Interviewer: The target is a bacterial TetR family transcriptional regulator: MKKKQRLTGAERRIQLMEIGRSVFASKGYEATSIEEVAQQAGVSKPIVYEHFGAKEGLYAAIVDRELEDLVARVSTSIAQGTPRQRFEDAVLAFMAYVKEEPAGFAVLTRDSPTAAARRGLTRVIDDLAQRVSDVFRSEFERAGYPPKVAPIYANALVGMVTQVGHWWAAEGKAFSTENVARHVAALGWMGLRHLPKDPAAPGAKREPRRRS

The starting nanobody, numbered sequentially: EVQLQASGGGLVQAGGSLRLSCAASGRTSLIYQGAWFRQAPGKEREFVTAIVLYNDSTSYTDSVKGRFTISRDNAKNTVYLEMNSLKPEDTAVYYCATSRRASSSYAASENFYNYWGQGTQVTVSS

Predicted complex (target, then binder):
């Protein structure tokens, strides 16, 4: 039986973005065609172009939405709770995103051939790292740590969680995302809990610099 | 697994004020956007306002701009609606809703929201 299909322009745009996300995630940017997206949506190619202008526009819109969602999930988690809870909840939120939005995660983490899409992704990933760094700067000041090193730790933790997410999506699904998140959070929290104020301070062993 | 409890409704004279609360319990780490919708007798449910919880980005339907203010207290897992200069046309059951995703552009779409509270009645007498 035919079902009623009355989509507003806004609902059509959402549909096209969801379908486009799935195709981009499975085939990559280069192999994806607007014709395939239109065909799966039951619309003509001109309708897709009206909403997005080009394949690049559709891709950029998808990336922007996924980044908004991921940034919101992680930023919310680092803004509330005890320091331990905030870290654990952030890792859990990230892993939940990887599990719940695998197409989104694939789109966000695959190489993009366009400078505009790369620039958008790089800027939002940098924004996420900056937000984590701001939290660490505040915590470091409260604990008497030098706040200027906070970006080092923020980028290290974002990199660690991102790499574990890639591994889990490809190979690690025998473990639940909750289990993975607990292990990653434990590793990061033990490092943060034992963090010396100055790892290079006197009394630390140093290797001689080589002369060239 | 998120439960929402809306409260603060009541009877008020035109020109009066009310403050609604929407307290979330359960797995509140899953919510990233809050909203208020309302349903007047005999009408379809309509969007009133939304807030993106991490950056406080807000949106309002035109008929409430300047009179209603949405806010949140993330430590209490609660979203508020401050309603001022109430009119008889504001009489409705008010529903809070939350989403597992954040999107400013989807804020008015009911299908964007995953969890819904039971309503609280607001009645504005003339």
């Amino acid at each position: 039986m035919k079902k009623k299909q009355r989509l507003t322009g806004a609902e059509r745009r959402i549909q096209l973005m969801e379908i486009g996300r799935s195709v981009f995630a499975s085939k990559g940017y280069e192999a994806t065609s607007i014709e395939e997206v239109a065909q799966q949506a039951g619309v003509s190619k001109p309708i897709v172009y009206e909403h997005f202008g080009a394949k690049e526009g559709l891709y950029a819109a998808i990336v922007d939405r996924e980044l908004e969602d991921l940034v919101a999930r992680v930023s919310t988690s680092i803004a509330q709770g005890t320091p331990r809870q905030r870290f654990e909840d952030a890792v859990l939120a990230f892993m939940a995103y990887v599990k719940e939005e695998p197409a989104g995660f694939a789109v966000l983490t695959r190489d993009s051939p366009t400078a505009a899409a790369r620039r958008g992704l790089t800027r939002v990933i940098d924004d996420l790292a900056q937000r984590v760094s701001d939290v660490f700067r505040s915590e470091f000041e409260r604990a008497g740590y030098p706040p200027k090193v906070a970006p080092i730790y923020a980028n290290a933790l974002v990199g660690m969680v991102t790499q574990v997410g890639h591994w889990w999506a490809a190979e690690g699904k025998a473990f639940s995302t909750e289990n993975v998140a607990r292990h990653v959070a434990a590793l990061g929290w033990m490092g943060l809990r034992h963090l010396p104020k100055d790892p290079a301070a006197p009394g630390a062993k140093r290797e001689p610099r080589r002369r060239s | 697994e998120v439960q929402l409890q809306a409260s603060g409704g009541g009877l008020v004279q035109a020109g009066g004020s009310l403050r609604l609360s929407c307290a979330a319990s359960g797995r509140t780490s899953l919510i990233y956007q809050g909203a208020w919708f309302r349903q007047a007798p005999g009408k379809e449910r309509e969007f009133v306002t939304a807030i993106v919880l991490y950056n406080d980005s807000t949106s309002y339907t035109d008929s409430v701009k300047g009179r209603f203010t949405i806010s949140r207290d993330n430590a209490k897992n609660t979203v508020y609606l401050e309603m001022n200069s109430l009119k008889p046309e504001d009489t409705a059951v008010y529903y809070c809703a939350t989403s597992r995703r954040a999107s400013s552009s989807y804020a008015a779409s009911e299908n964007f929201y995953n969890y819904w509270g039971q309503g609280t009645q607001v009645t504005v007498s003339s």

Designer: Every structure here, and every gain, loss or tie, is a computed estimate rather than a measurement.

Interviewer: Tell me what Tyr54→Val + Tyr106→Asn does to affinity.

Designer: It lowers predicted affinity. Aromatic rings leave CDR2 and CDR3, but neither this design nor the start docks convincingly, so contacts can't explain why.

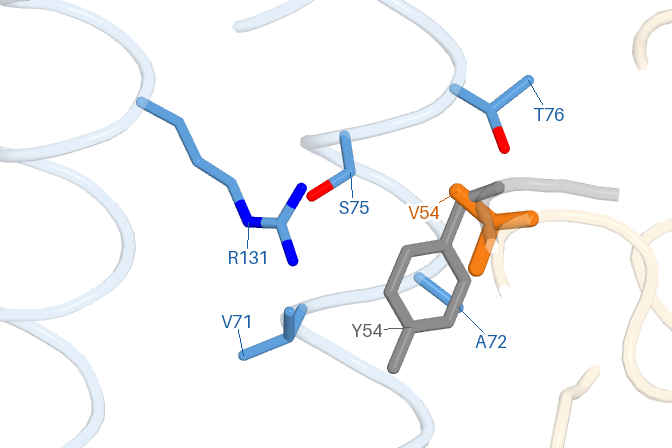
Tyr54→Val near target Ala72, Ser75 and Thr76, with old side chains gray, new ones orange and target residues blue. The close-ups each come from a single predicted structure, whose polar contacts are dashed; only those that persist from model to model count as bonds in the text.

Interviewer: Would Ile31→Val + Ala102→Thr bind any differently from the start?

Designer: Yes, more weakly in the predictions. CDR1 loses a methyl group and CDR3 gains a branched polar residue, again with no reliable pose to interpret.

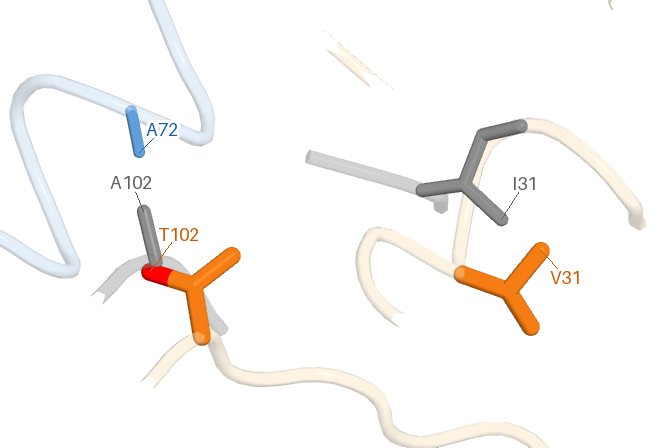
Ile31→Val + Ala102→Thr, with target Ala72.

Interviewer: I only have budget for improvements. Does Tyr32→Gln + Ala102→Leu qualify?

Designer: It doesn't; computed binding goes down. CDR1 gives up a ring and CDR3 gains bulk, but the placement remains uncertain. We keep the start.

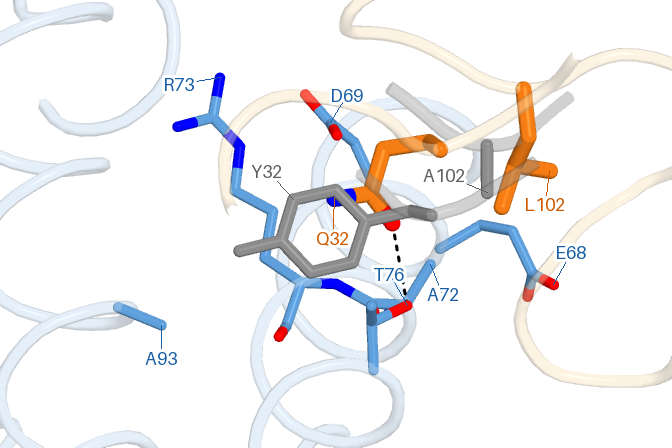
Tyr32→Gln + Ala102→Leu near target Asp69, Ala72 and Thr76.

Interviewer: Does Tyr54→His + Ser103→Leu make the binder less effective?

Designer: No, it's predicted to be more effective, and becomes the current lead. A credible pose emerges, with His54 against target Ala72, Ser75 and Thr76, and Leu103 against target Arg65 and Asp69. A smaller ring may fit the helix better, and leucine can cover the carbon stems of charged residues, but the contributions can't be separated.

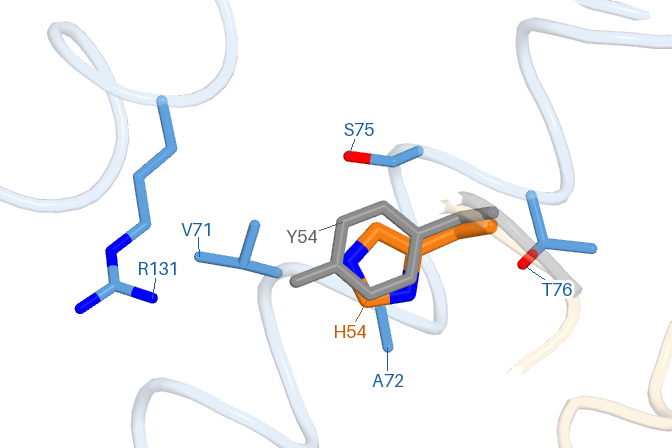
Tyr54→His near target Ala72, Ser75 and Thr76.

Interviewer: Tell me whether Arg101→Asn + Tyr106→Trp affects binding.

Designer: It seems to: modelled binding weakens sharply. In the current lead, CDR3's Arg101 rests against target Asp69 and Glu101, while Tyr106 touches target Ile14 and Arg65 and hydrogen-bonds to Glu18 and Arg65. With the charge and hydroxyl gone, no dependable pose remains.

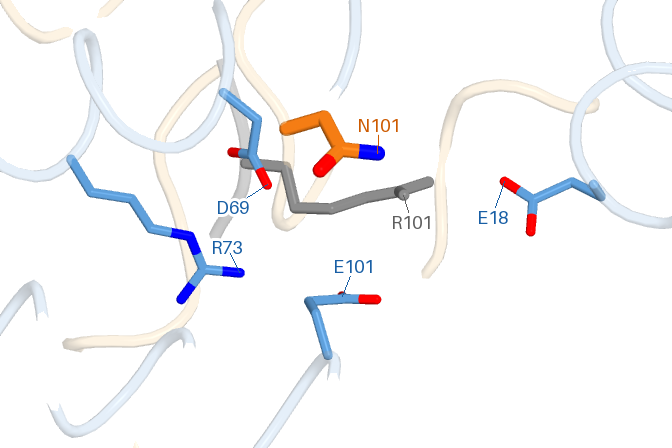
Arg101→Asn near target Asp69, Arg73 and Glu101.

Interviewer: How's binding affected by Arg101→His alone?

Designer: Negatively, by prediction, and the pose becomes uncertain. Histidine is shorter and mostly neutral, so I infer that those acidic target residues favor arginine's reach and charge, despite the target's own Arg21 nearby.

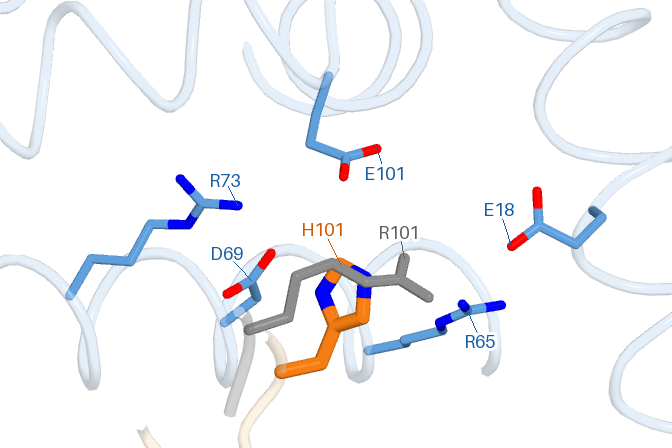
Arg101→His near target Asp69, Arg73 and Glu101.

Interviewer: What does Arg101→Val + Asn111→Met do to affinity?

Designer: It greatly lowers predicted affinity, leaving no clear pose. Binder Asn111 has no stable target contact to lose, so I suspect the short, uncharged valine, though methionine could disturb CDR3.

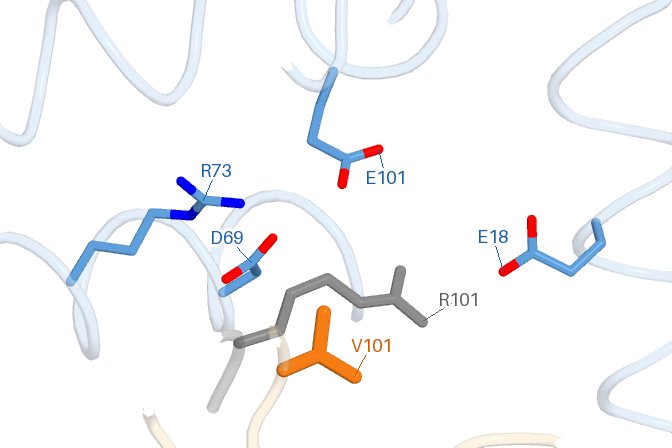
Arg101→Val near target Asp69 and Glu101.

Interviewer: Would Ala102→Arg bind any differently from the current lead?

Designer: Yes, far more weakly in the model. Ala102's backbone hydrogen-bonds to target Asp69, whereas the arginine design has no trustworthy placement. With the backbone that close, a long side chain may not fit, even beside an acid.

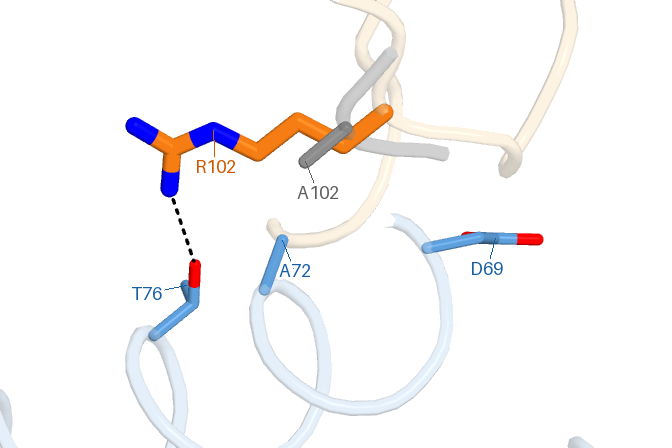
Ala102→Arg near target Asp69, Ala72 and Thr76.

Interviewer: Does His54→Gly qualify for my budget?

Designer: It qualifies; predicted binding rises substantially, making this the current lead. Histidine's packing against target Ala72, Ser75 and Thr76 gives way to a backbone hydrogen bond with Thr76, and binder Tyr32 gains contact with target Ala93. Removing the side chain probably lets CDR2 settle closer to the helix.

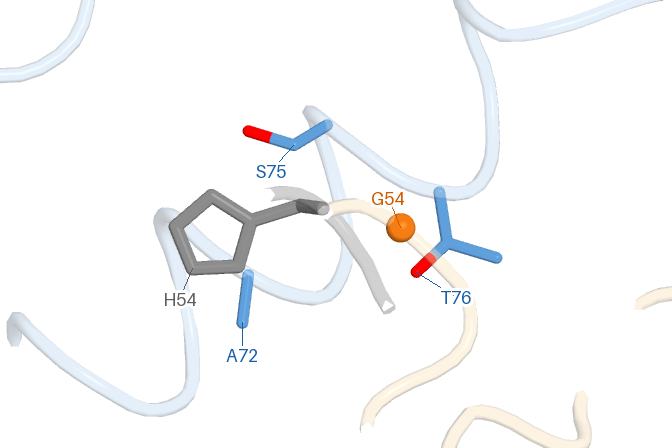
His54→Gly near target Ala72, Ser75 and Thr76.

Interviewer: Does Ser29→Arg + Tyr106→Ser make the binder less effective?

Designer: No, computed binding improves, and we carry both forward. In CDR1, Ser29 only grazes target Leu92, whereas Arg29 packs against it and forms a salt bridge with target Asp89. Ser106 keeps a hydrogen bond to target Arg65 but gives up tyrosine's packing and its bond to Glu18. The salt bridge could help, but neither mutation is tested alone.

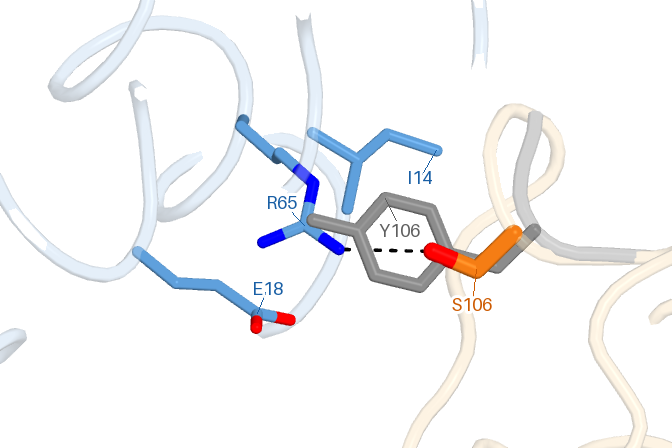
Tyr106→Ser near target Ile14, Glu18 and Arg65.

Interviewer: Tell me whether Arg29→Leu + Arg101→Asn affects binding.

Designer: It seems to: predicted binding falls steeply, and the pose is unresolved. In the current lead, Arg29 pairs with target Asp89, and Arg101 now forms salt bridges with target Glu66, Asp69 and Glu101. Neither neutral replacement can do that.

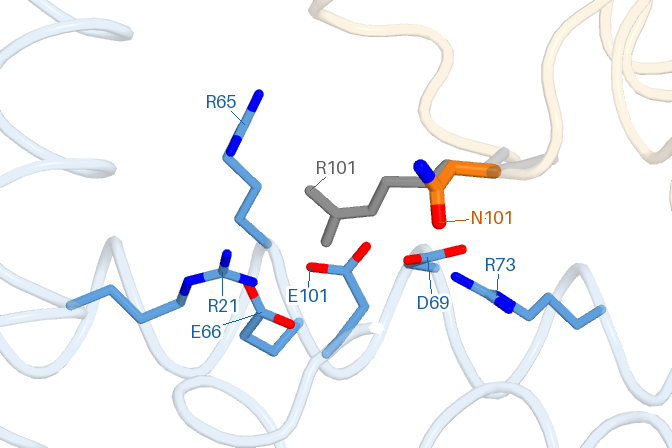
Arg101→Asn, overlaid on the earlier design's pose, near target Glu66, Asp69 and Glu101.

Interviewer: How's binding affected by Gly54→Ile + Ala102→Gly?

Designer: Very negatively in the predictions, with no convincing pose. Both original residues use their backbones, bonding to target Thr76 and Asp69 respectively. Isoleucine may crowd the helix, and glycine may loosen CDR3.

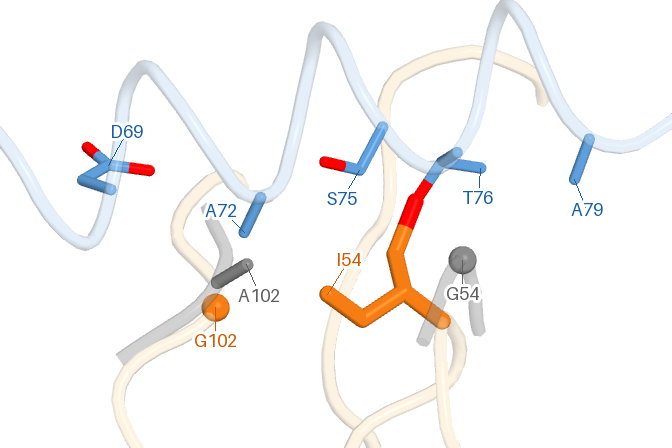
Gly54→Ile + Ala102→Gly near target Asp69, Ala72 and Thr76.

Interviewer: What does Val52→Phe + Gly54→Ser do to affinity?

Designer: It leaves predicted affinity about unchanged, so the current lead stays. Val52 skims target Ala72, while Phe52 reaches target Glu68. Ser54 preserves the backbone bond to target Thr76 and touches Ala72, suggesting that a small side chain fits. Elsewhere, binder Ser105 gains a hydrogen bond to target Arg65, but Asn74 loses its backbone bond to target Gln80, and Leu103 leaves target Glu68.

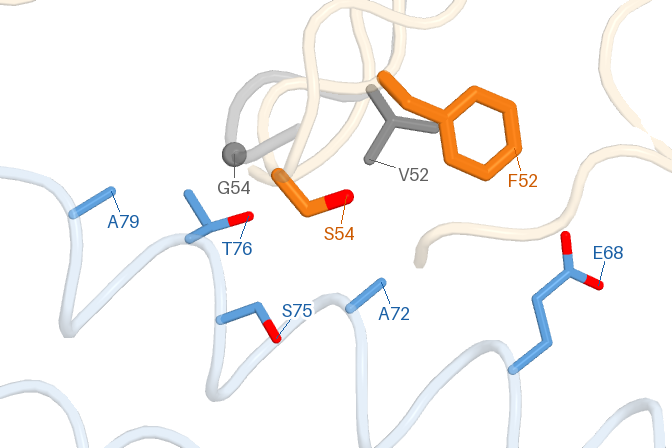
Val52→Phe + Gly54→Ser near target Glu68, Ala72 and Thr76.

Interviewer: Would Leu30→Trp + Ser105→Thr bind any differently?

Designer: Yes, more weakly, as modelled. Leu30 lies against target Leu92 and Ala96; tryptophan keeps Leu92 but swaps Ala96 for Ala93. Thr105 hydrogen-bonds to target Arg65, which serine only brushes, yet binder Leu103 loses target Glu68 and Asp69. The added bulk may shift the loops.

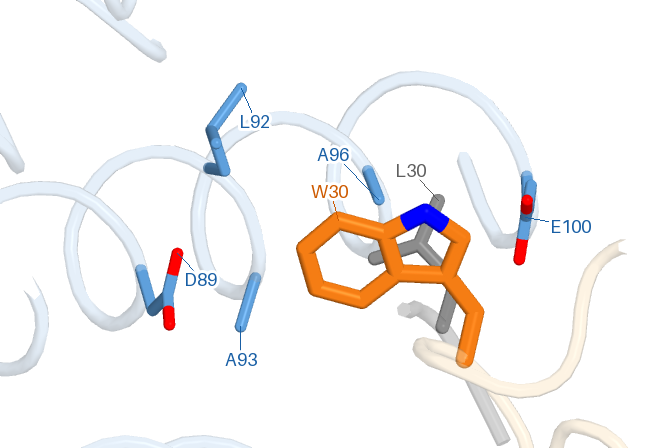
Leu30→Trp near target Leu92, Ala93 and Ala96.

Interviewer: Does Arg29→Val + Val52→Ile qualify for my budget?

Designer: It doesn't; computed binding is essentially flat. Val29 loses the salt bridge but packs against target Asp89 and Leu92, so the charge may be dispensable. Ile52, like valine, makes only glancing contact. Binder Ser105 gains a bond to target Arg65, while Leu103 loses target Glu68.

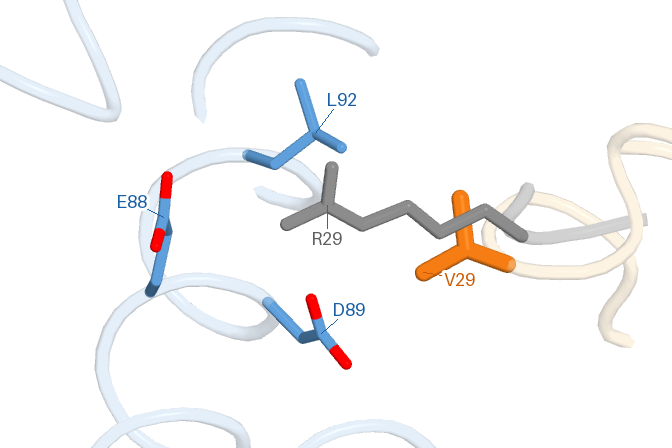
Arg29→Val near target Glu88, Asp89 and Leu92.

Interviewer: Does Arg29→Pro + Ser106→Gly make the binder less effective?

Designer: Yes, much less by prediction. Pro29 merely grazes target Ser77 and Asp89, losing both the salt bridge and the Leu92 packing. Gly106 lacks a hydroxyl and loses the bond to target Arg65. Binder Ala102 gains contact with target Ala72, but Asn74 loses its bond to target Gln80. Either mutation could also reshape its loop.

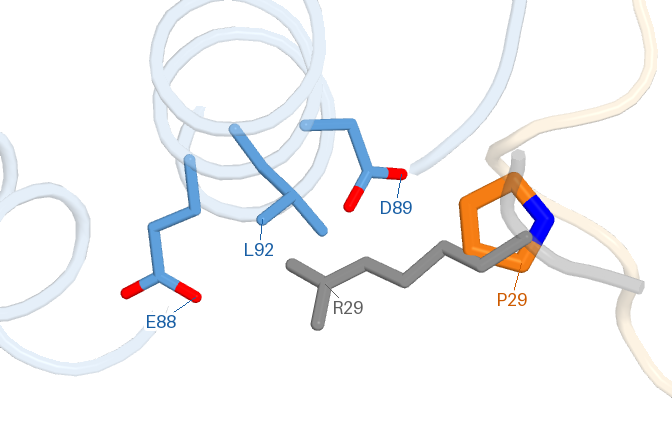
Arg29→Pro near target Glu88, Asp89 and Leu92.

Interviewer: Tell me whether Gly54→Asn + Leu103→Tyr affects binding.

Designer: It seems to: predicted binding weakens greatly. Asn54 touches target Ala72 but loses the backbone bond to Thr76. Tyr103 keeps target Arg65 while trading Glu68 and Asp69 for Met17. Binder Ser106 picks up target Ile14, but Leu30 loses target Leu92 and Ala96, and Asn74 its bond to Gln80. The larger residues may tilt the binder.

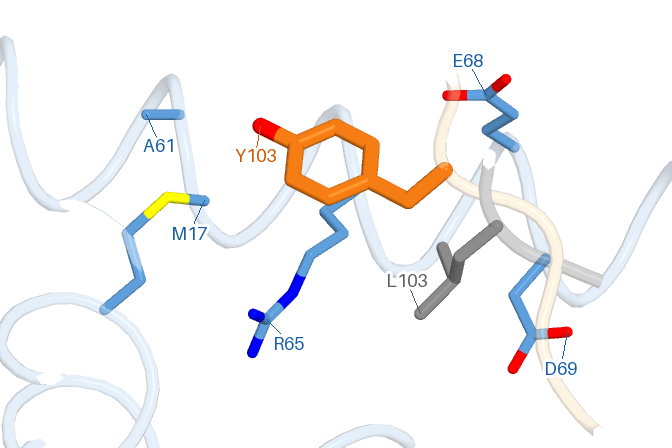
Leu103→Tyr near target Met17, Arg65, Glu68 and Asp69.

Interviewer: Which design comes out on top?

Designer: The one carrying Ser29→Arg + Tyr54→Gly + Ser103→Leu + Tyr106→Ser. It has a well-defined modelled interface and is predicted to bind far better than the start.

Its sequence: EVQLQASGGGLVQAGGSLRLSCAASGRTRLIYQGAWFRQAPGKEREFVTAIVLGNDSTSYTDSVKGRFTISRDNAKNTVYLEMNSLKPEDTAVYYCATSRRALSSSAASENFYNYWGQGTQVTVSS

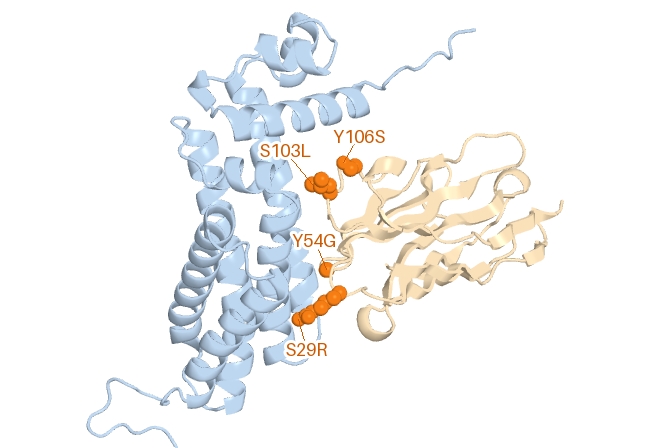
The final complex, with target pale blue, binder pale orange and side chains that differ from the start as orange spheres.

Interviewer: What does this target want from a binder?

Designer: The predictions favor a close fit to its helices, with positive charge facing its acids. In CDR3, that means Arg101 reaching target Glu66, Asp69 and Glu101, and Arg100 pairing with target Glu100. Ala102's backbone bonds to target Asp69, Leu103 covers target Arg65, Glu68 and Asp69, and Ser104 and Ser106 hydrogen-bond to target Glu68 and Arg65 respectively.

In CDR2, they favor glycine, or perhaps serine, at 54, with its backbone bonded to target Thr76. In CDR1, position 29 seems to need a side chain that packs against target Leu92, as arginine and valine do. Leu30 covers target Leu92 and Ala96, and Tyr32 covers target Arg73, Thr76 and Ala93. The framework backbone at Asn74 and Ala75 bonds to target Gln80.

They argue most directly against replacing Arg101, or putting a bulky residue at 54 or arginine at 102. Larger rings at 30 and 103, proline at 29 and glycine at 102 or 106 also look unfavorable, though that evidence comes only from paired mutations.